The target is the arabinose operon regulatory protein from Mycoplasmatota: MNIKSHTNKTEQIIQNAVKYINSNYSDLNVSLESVSDYLNISVSYLSMLFSKNQKISFNKYLVKVRMEKAKELLKFTKDKVINISRLVGYNEVYYFSHSFKKYTGVSPKEFRANV

The starting antibody Fv, numbered sequentially along each chain: VH: DVQLQESGPSLVKPSQTLSLTCSVTGDSIKSGSWSWIRKFPGNRLEYMGYVSYKGKTLYNPSLKSRISITRDTSKNQYYLDLNSVTTEDTATYYCANDLKNYWGQGTLVTVSA VL: DIVLTQSPATLSVTPGNSVSLSCRASQSVDMGLHWYQQKSHESPRLLIKFATLLESGIPSRFSGSGSGTDFTLSINSVETEDFGMYFCQQVYVKLNTFGGGTKLEIK

A model of the two together, with the target as the first chain:
């Protein structure tokens, strides 16, 4: 059977995409392309499914996962900001800090000082 | 507005290499998926392959030993090379963006002695 | 390879009547199917994305339905500008494929 396998397959694709992102966000090479390769579907189909089911774009979701992990590391560790940037998938600490401020409203140093 | 424009020869001799250029304006080819598609005289469409972000490619297996898709991000152009053509390669060739569904106007290439 | 079979190959219709065009996939493509119109000497024009989503600027007399292996493009009250070729394309897997087309012509 039948119609339910469609719904189940779509749900499974998205669950696997989310699992992949949550497990691999620290790899700076995670992208629509790498996840689509992992799932063996087209980039355009993954992009459409992800936006429809997660209600935000793939890129916004990846940034969200990375920044929430960065907030956690800033709060619960004494790691340097440059090390935290690499741990959450950023190659350059300056770009990480800019993105973090855009996401949270404050720099990584300011965020840590207020926790 | 995004525009794609194919350019290259309209006539190629058998056994030669067919080389086409797609010039893109209004969007950057540094990101996205940029493909070549051809339409044969019998109205059959064939997806030939793409080049995407970071220069990764995928080719139709029926063409894999003959096809090369490359890009020059400084010129915002991407290219098709199809080696060892025969009269069966006569078609209208389109460049296209897969994610945004933009198509070029198409260019007819005839392979004839 | 995922084969898309379009039927009928040719469909003759009097303007004002409605038609349905079929696309059948050799294996499931889920919702990953596009419909295009192509008139003589033009590039393909996207009508329907992902089986059911009407592309911006396309008249509402066009609609798409289906999922998995069986897909339909419907044109309600055909207009003279609608005559031409119609293609389906699967966009589910990276190597996209096209159907053989349906020619819509005046009766």
């Amino acid at each position: 059977m039948n119609i339910k396998s469609h719904t189940n397959k779509t749900e499974q694709i998205i669950q696997n995409a989310v699992k992949y992102i949550n497990s691999n966000y620290s790899d700076l090479n995670v992208s629509l392309e790498s996840v689509s390769d992992y799932l063996n579907i087209s980039v355009s189909y993954l992009s459409m499914l992800f936006s429809k089911n997660q209600k935000i774009s793939f890129n916004k979701y990846l940034v969200k996962v990375r920044m929430e992990k960065a907030k956690e590391l800033l709060k619960f560790t004494k790691d340097k900001v440059i090390n935290i940037s690499r741990l959450v998938g950023y190659n350059e600490v300056y770009y990480f800090s800019h993105s973090f401020k855009k996401y949270t409203g404050v720099s990584p140093k300011e965020f840590r000082a207020n926790v | 507005d995004v525009q794609l424009q194919e350019s290259g020869p309209s006539l190629v001799k058998p056994s030669q290499t067919l080389s086409l250029t797609c010039s893109v304006t209004g969007d950057s080819i540094k990101s996205g998926s940029w493909s070549w598609i051809r339409k044969f005289p019998g109205n059959r469409l064939e997806y030939m392959g793409y080049v995407s972000y970071k220069g990764k490619t995928l080719y139709n297996p029926s063409l894999k030993s003959r096809i090369s898709i490359t890009r020059d991000t400084s010129k915002n152009q991407y290219y098709l090379d199809l080696n060892s053509v025969t009269t069966e390669d006569t078609a209208t060739y389109y460049c296209a963006n897969d994610l945004k569904n933009y198509w070029g106007q198409g260019t007819l290439v005839t392979v004839s002695a | 390879d995922i084969v898309l079979t379009q039927s009928p190959a040719t469909l003759s219709v009097t303007p004002g009547n409605s038609v349905s065009l079929s696309c059948r996939a050799s294996q499931s493509v889920d919702m990953g199917l596009h419909w295009y119109q192509q008139k003589s000497h033009e590039s393909p024009r996207l009508l329907i994305k992902f089986a059911t989503l009407l592309e911006s600027g396309i008249p509402s007399r066009f609609s798409g339905s289906g999922s998995g292996t069986d897909f339909t493009l419907s044109i309600n009250s055909v207009e003279t500008e609608d005559f031409g070729m119609y293609f389906c394309q699967q966009v589910y897997v990276k190597l996209n494929t096209f159907g053989g087309g349906t020619k819509l012509e005046i009766k």

All structures and binding changes here were computed predictions, not measurements.

## Step 1: H:Ser52 and L:Tyr92

The first step changed H:serine 52 to asparagine and L:tyrosine 92 to glutamine (H: and L: mark the heavy and light chains; target residues have no prefix). The serine grazed Glu33. The tyrosine lay against Ile41 and Tyr45, hydrogen-bonded to Lys9 and paired backbones with Ser42.

Carrying both changes, the binder was predicted to attach far less firmly. No reliable pose emerged, so blaming the lost aromatic ring remained a guess.

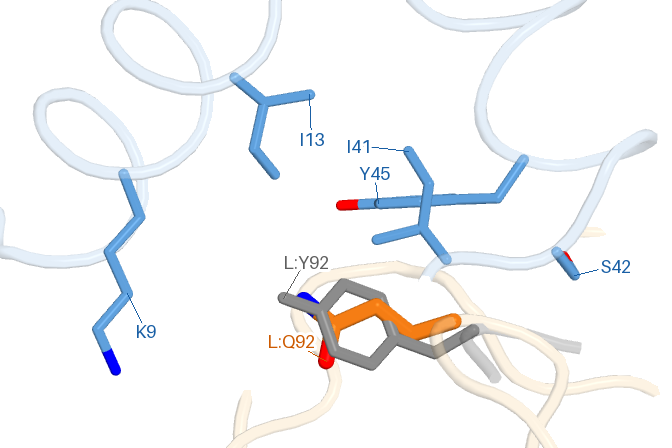
L:tyrosine 92 (gray) to glutamine (orange), with target residues including Lys9, Ile41 and Tyr45 in blue. The close-ups each come from a single predicted structure, whose polar contacts are dashed; the text goes by what most predictions agree on, which may be fewer bonds.

## Step 2: H:Ser33 and L:Asp30

Next came H:serine 33 to tyrosine and L:aspartate 30 to glutamate. The serine had no steady contact, while the aspartate hydrogen-bonded to Thr10 and Tyr45.

This variant was a stronger predicted binder than the starting design and became the current lead. H:Tyr33 packed against Glu33 and Val43 and hydrogen-bonded to the Glu33 backbone. L:Glu30 bonded to His6 and rested on Lys9. The longer side chains' reach probably outweighed hydrogen bonds lost elsewhere.

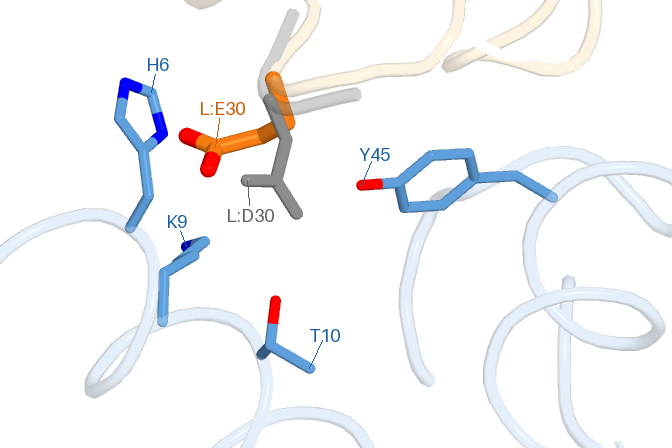
L:aspartate 30 to glutamate, with His6, Lys9, Thr10 and Tyr45.

## Step 3: H:Tyr33 and L:Met31

This step took H:tyrosine 33 to serine and L:methionine 31 to asparagine. The tyrosine had covered Glu33 and Val43, and the methionine's backbone had bonded to Tyr45.

Together, the changes decreased predicted affinity. L:Asn31 still hydrogen-bonded to Tyr45, but H:Ser33 hardly reached Val43, suggesting that lost packing was the cost.

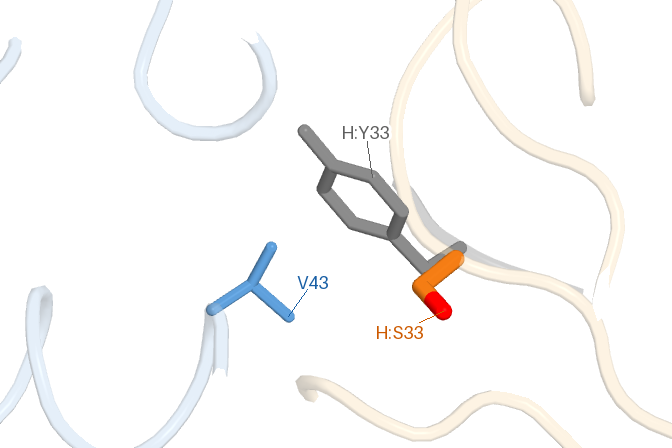
H:tyrosine 33 to serine near Val43, with the old binder overlaid on the new pose.

## Step 4: H:Lys56 and H:Leu99

The changes were H:lysine 56 to asparagine and H:leucine 99 to methionine. The lysine had leaned on Glu33, the leucine on Val43 and Ser44.

Affinity was estimated to be close to that of the current lead, which stayed. Both replacements preserved the packing, and a new hydrogen bond from H:Asn56 to Glu33 brought no evident benefit.

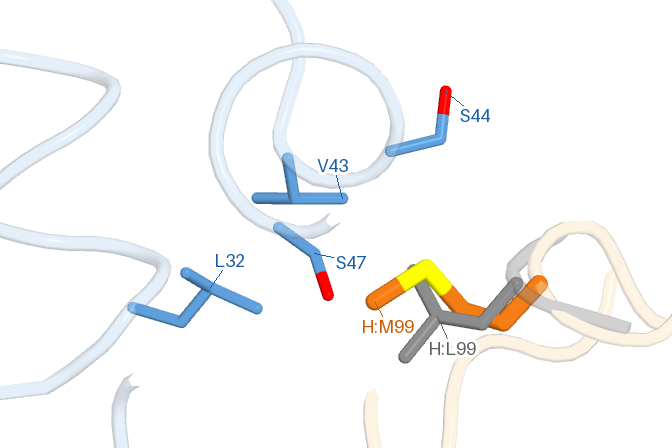
H:leucine 99 to methionine, with Leu32, Val43, Ser44 and Ser47.

## Step 5: L:His34 and L:Val91

L:histidine 34 to glutamine was paired with L:valine 91 to aspartate. The histidine had brushed Ser44, and the valine's backbone had bonded to Ser42.

Predicted affinity afterward was essentially unchanged, and neither change was kept. L:Asp91 retained the backbone bond and added a hydrogen bond to Ser44, while L:Gln34 made no lasting contact. Losing the bond between L:Met31 and Tyr45 may have offset the gains.

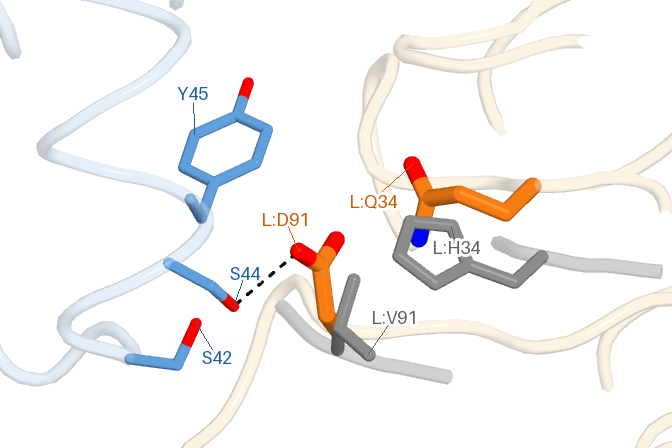
L:valine 91 to aspartate and L:histidine 34 to glutamine, with Ser42, Ser44 and Tyr45.

## Step 6: H:Tyr33 and L:Lys94

This step changed H:tyrosine 33 to tryptophan, over Glu33 and Val43, and L:lysine 94 to glutamate, at a salt bridge with Asp37.

With this pair, the binder was expected to attach less firmly. H:Trp33 still covered its patch, but L:Glu94 lay against Ser42 with the salt bridge gone. Reversing the charge near acidic Asp37 seemed the likelier problem.

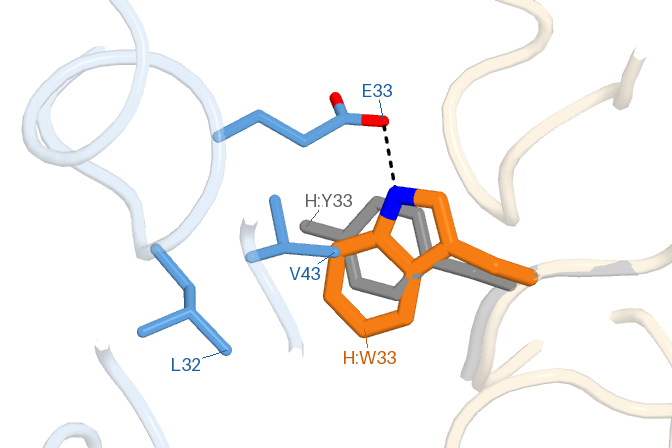
H:tyrosine 33 to tryptophan, with Leu32, Glu33 and Val43.

## Step 7: H:Tyr33 and L:Glu30

H:tyrosine 33 to serine came with L:glutamate 30 to threonine. The tyrosine had contacted Glu33 and Val43, the glutamate His6 and Lys9.

The variant was modelled as a far weaker binder than the current lead. L:Thr30 touched His6 and bonded to Tyr45 but no longer packed against Lys9, and H:Ser33 only skimmed Val43. Shortening both side chains probably loosened two separate patches.

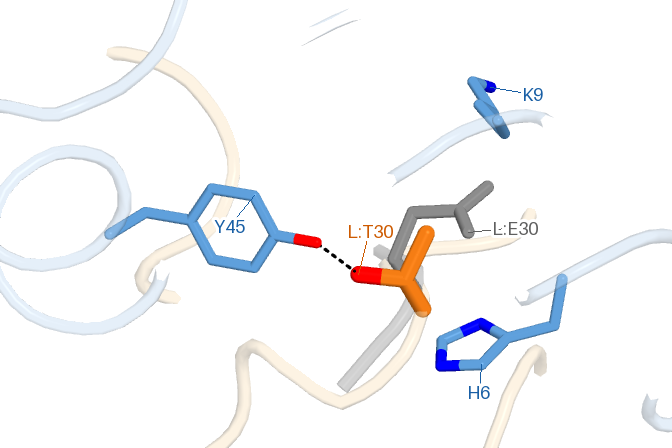
L:glutamate 30 to threonine, with His6, Lys9 and Tyr45.

## Step 8: L:Met31 and L:Phe50

Next were L:methionine 31 to leucine and L:phenylalanine 50 to leucine. The methionine's backbone had bonded to Tyr45, and the ring had rested on Ser44, Tyr45 and Met48.

These changes increased predicted affinity and joined the current lead. L:Leu31 kept the bond, and L:Leu50 still met Tyr45 and Met48. Although H:Leu99 lost its packing, L:His34 reached Met48, L:Leu53 reached Lys52, and the H:Asp98 backbone bonded to Ser44. A smaller hydrophobic residue may have let its neighbours settle against this target helix.

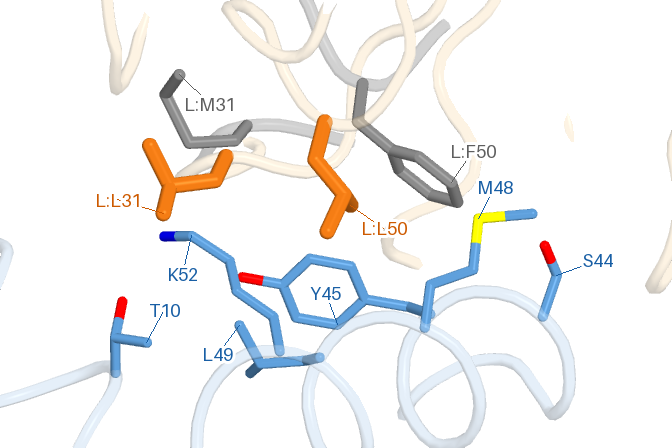
L:phenylalanine 50 to leucine and L:methionine 31 to leucine, near Ser44, Tyr45, Met48 and Lys52.

## Step 9: H:Tyr33 and L:Leu50

This step combined H:tyrosine 33 to leucine with L:leucine 50 to arginine. The tyrosine had contacted Leu32, Glu33 and Val43, while L:Leu50 had covered Tyr45 and Met48.

Estimated affinity was far lower than the current lead's. H:Leu33 held on to Val43, but L:Arg50 lost Tyr45 and brought positive charge close to Lys52, a plausible source of repulsion.

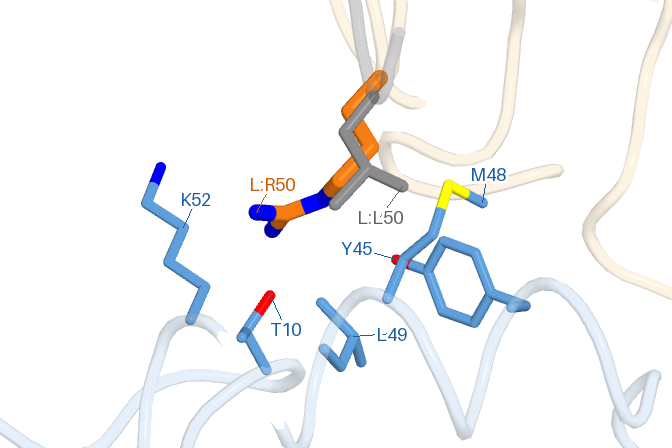
L:leucine 50 to arginine, near Tyr45, Met48 and Lys52.

## Step 10: H:Tyr53 and H:Leu58

Both changes fell in CDR-H2: H:tyrosine 53 to proline and H:leucine 58 to tyrosine. The old tyrosine had grazed Ser31, and the leucine had no stable partner.

Predicted affinity improved, and both were carried forward. Neither new residue touched the target consistently, so their contacts did not explain the gain. An altered loop shape was one possibility.

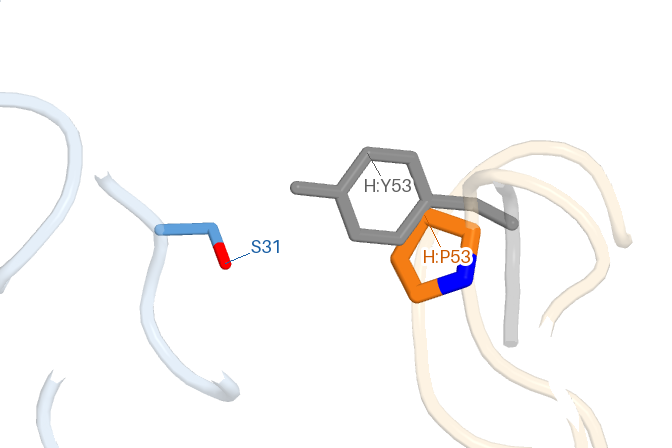
H:tyrosine 53 to proline, with Ser31.

## Step 11: H:Ser52 and L:Leu50

H:serine 52 to isoleucine accompanied L:leucine 50 to asparagine. The serine had brushed Glu33, and the leucine had sat on Tyr45 and Met48.

Carrying these, the binder was predicted to hold far less firmly. H:Ile52 packed against Glu33, but L:Asn50 kept only Met48, and the backbone bonds to Ser44 and Tyr45 disappeared. A polar amide probably suited this hydrophobic patch poorly, though the isoleucine could have contributed.

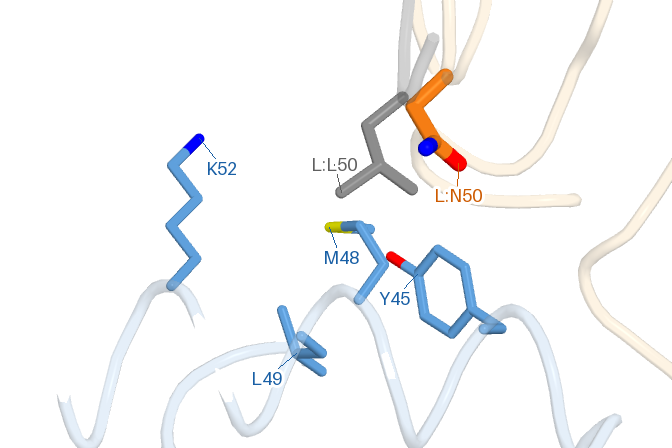
L:leucine 50 to asparagine, with Tyr45, Met48, Leu49 and Lys52.

## Step 12: H:Asp98 and H:Leu99

In CDR-H3, the changes were H:aspartate 98 to serine and H:leucine 99 to glutamine. The aspartate's backbone had bonded to Ser44, and the leucine by now lay against Leu32 and Val43.

This variant was a weaker predicted binder than the current lead. H:Ser98 only skimmed Ser44 and Met48, and H:Gln99 rested on Ser44. Losing the backbone bond, the hydrophobic packing or both was the likely cause.

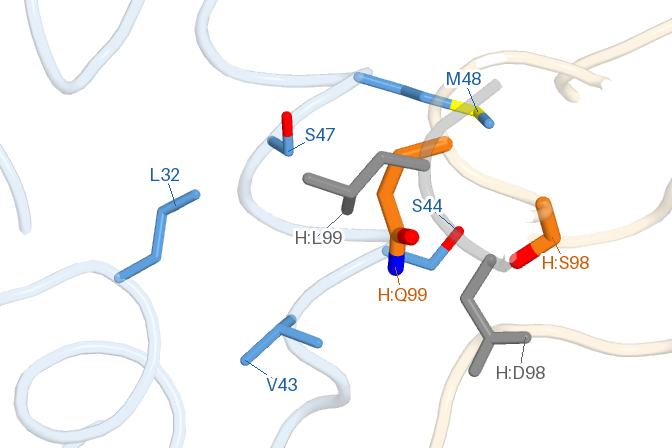
H:leucine 99 to glutamine and H:aspartate 98 to serine, near Leu32, Val43, Ser44 and Met48.

## Step 13: H:Tyr33 and L:Val93

H:tyrosine 33 to leucine returned, alongside L:valine 93 to leucine. The tyrosine had held Glu33 and Val43, while the valine had lightly touched Asn40, Ile41 and Ser42.

The pair did not appreciably alter predicted affinity and was not kept. L:Leu93 stayed peripheral, H:Leu33 packed against Val43, and H:Ser52 picked up a bond to Glu33. This tolerance pointed to arginine as the main trouble in step 9.

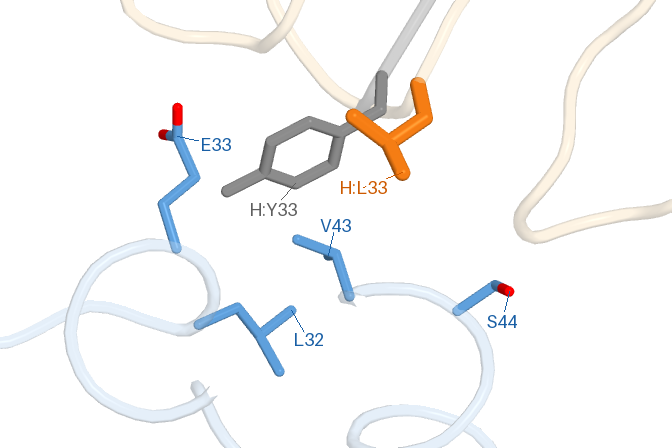
H:tyrosine 33 to leucine, with Leu32, Glu33, Val43 and Ser44.

## Step 14: H:Tyr33 and H:Asn101

This step changed H:tyrosine 33 to methionine, over Glu33 and Val43, and H:asparagine 101 to methionine, where the asparagine had grazed Met48.

Estimated affinity was close to that of the current lead, which stayed. H:Met33 packed against Val43 and H:Met101 against Met48, perhaps balancing lost hydrogen bonds to Glu33 and Ser44.

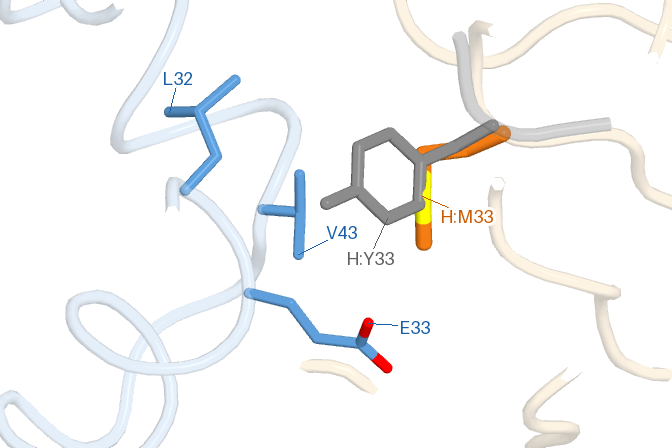
H:tyrosine 33 to methionine, with Leu32, Glu33 and Val43.

## Step 15: H:Tyr33 and L:Glu30

H:tyrosine 33 to histidine was paired with L:glutamate 30 to tryptophan. The tyrosine had engaged Glu33 and Val43, the glutamate Lys9.

Predicted affinity afterward was reduced. H:His33 kept both partners, and L:Trp30 lay against His6 and Lys9. Removing a negative charge beside Lys9 may have hurt, as may contacts lost elsewhere with Glu33, Ser44 and Met48.

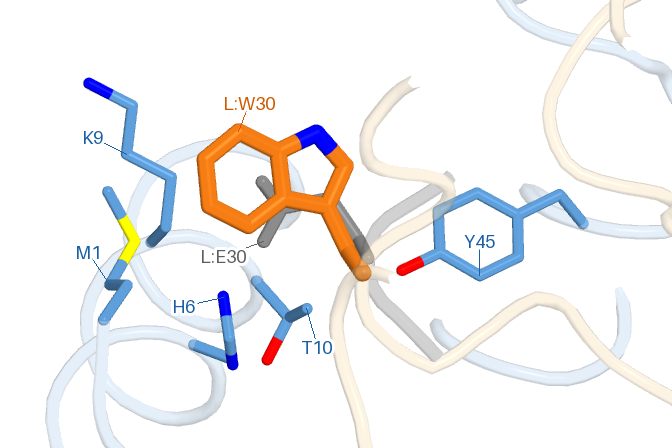
L:glutamate 30 to tryptophan, near His6, Lys9, Thr10 and Tyr45.

## What the predictions favored

The best design, from step 10, was predicted to bind far more strongly than the start: VH: DVQLQESGPSLVKPSQTLSLTCSVTGDSIKSGYWSWIRKFPGNRLEYMGYVSPKGKTYYNPSLKSRISITRDTSKNQYYLDLNSVTTEDTATYYCANDLKNYWGQGTLVTVSA VL: DIVLTQSPATLSVTPGNSVSLSCRASQSVELGLHWYQQKSHESPRLLIKLATLLESGIPSRFSGSGSGTDFTLSINSVETEDFGMYFCQQVYVKLNTFGGGTKLEIK

It carried H:Tyr33, H:Pro53, H:Tyr58, L:Glu30, L:Leu31 and L:Leu50, and its interface was modelled with confidence.

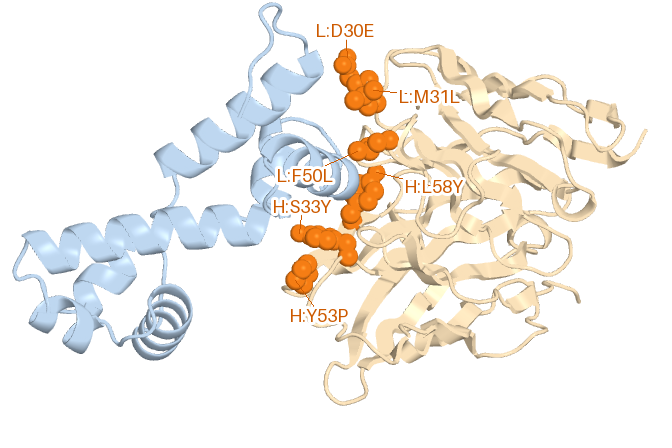
The final complex, with the target pale blue, the binder pale orange and changed side chains as orange spheres.

Because changes came in pairs, preferences at single positions remained inferences. The predictions favored a compact hydrophobic residue like L:Leu50 against Tyr45 and Met48, an aromatic L:Tyr92 against Ile41 and Tyr45, and hydrophobic cover for Val43 from H:Tyr33 and H:Leu99. Methionine was tolerated at either heavy-chain position, as was leucine in place of H:Tyr33.

Around this core, they favored complementary charges, with L:Glu30 beside Lys9 and L:Lys94 beside Asp37, and backbone hydrogen bonds to Ser42, Ser44 and Tyr45. The choices to avoid were polar or positive replacements for L:Leu50, glutamine for L:Tyr92 or H:Leu99, a small serine for H:Tyr33, and an acidic residue near Asp37.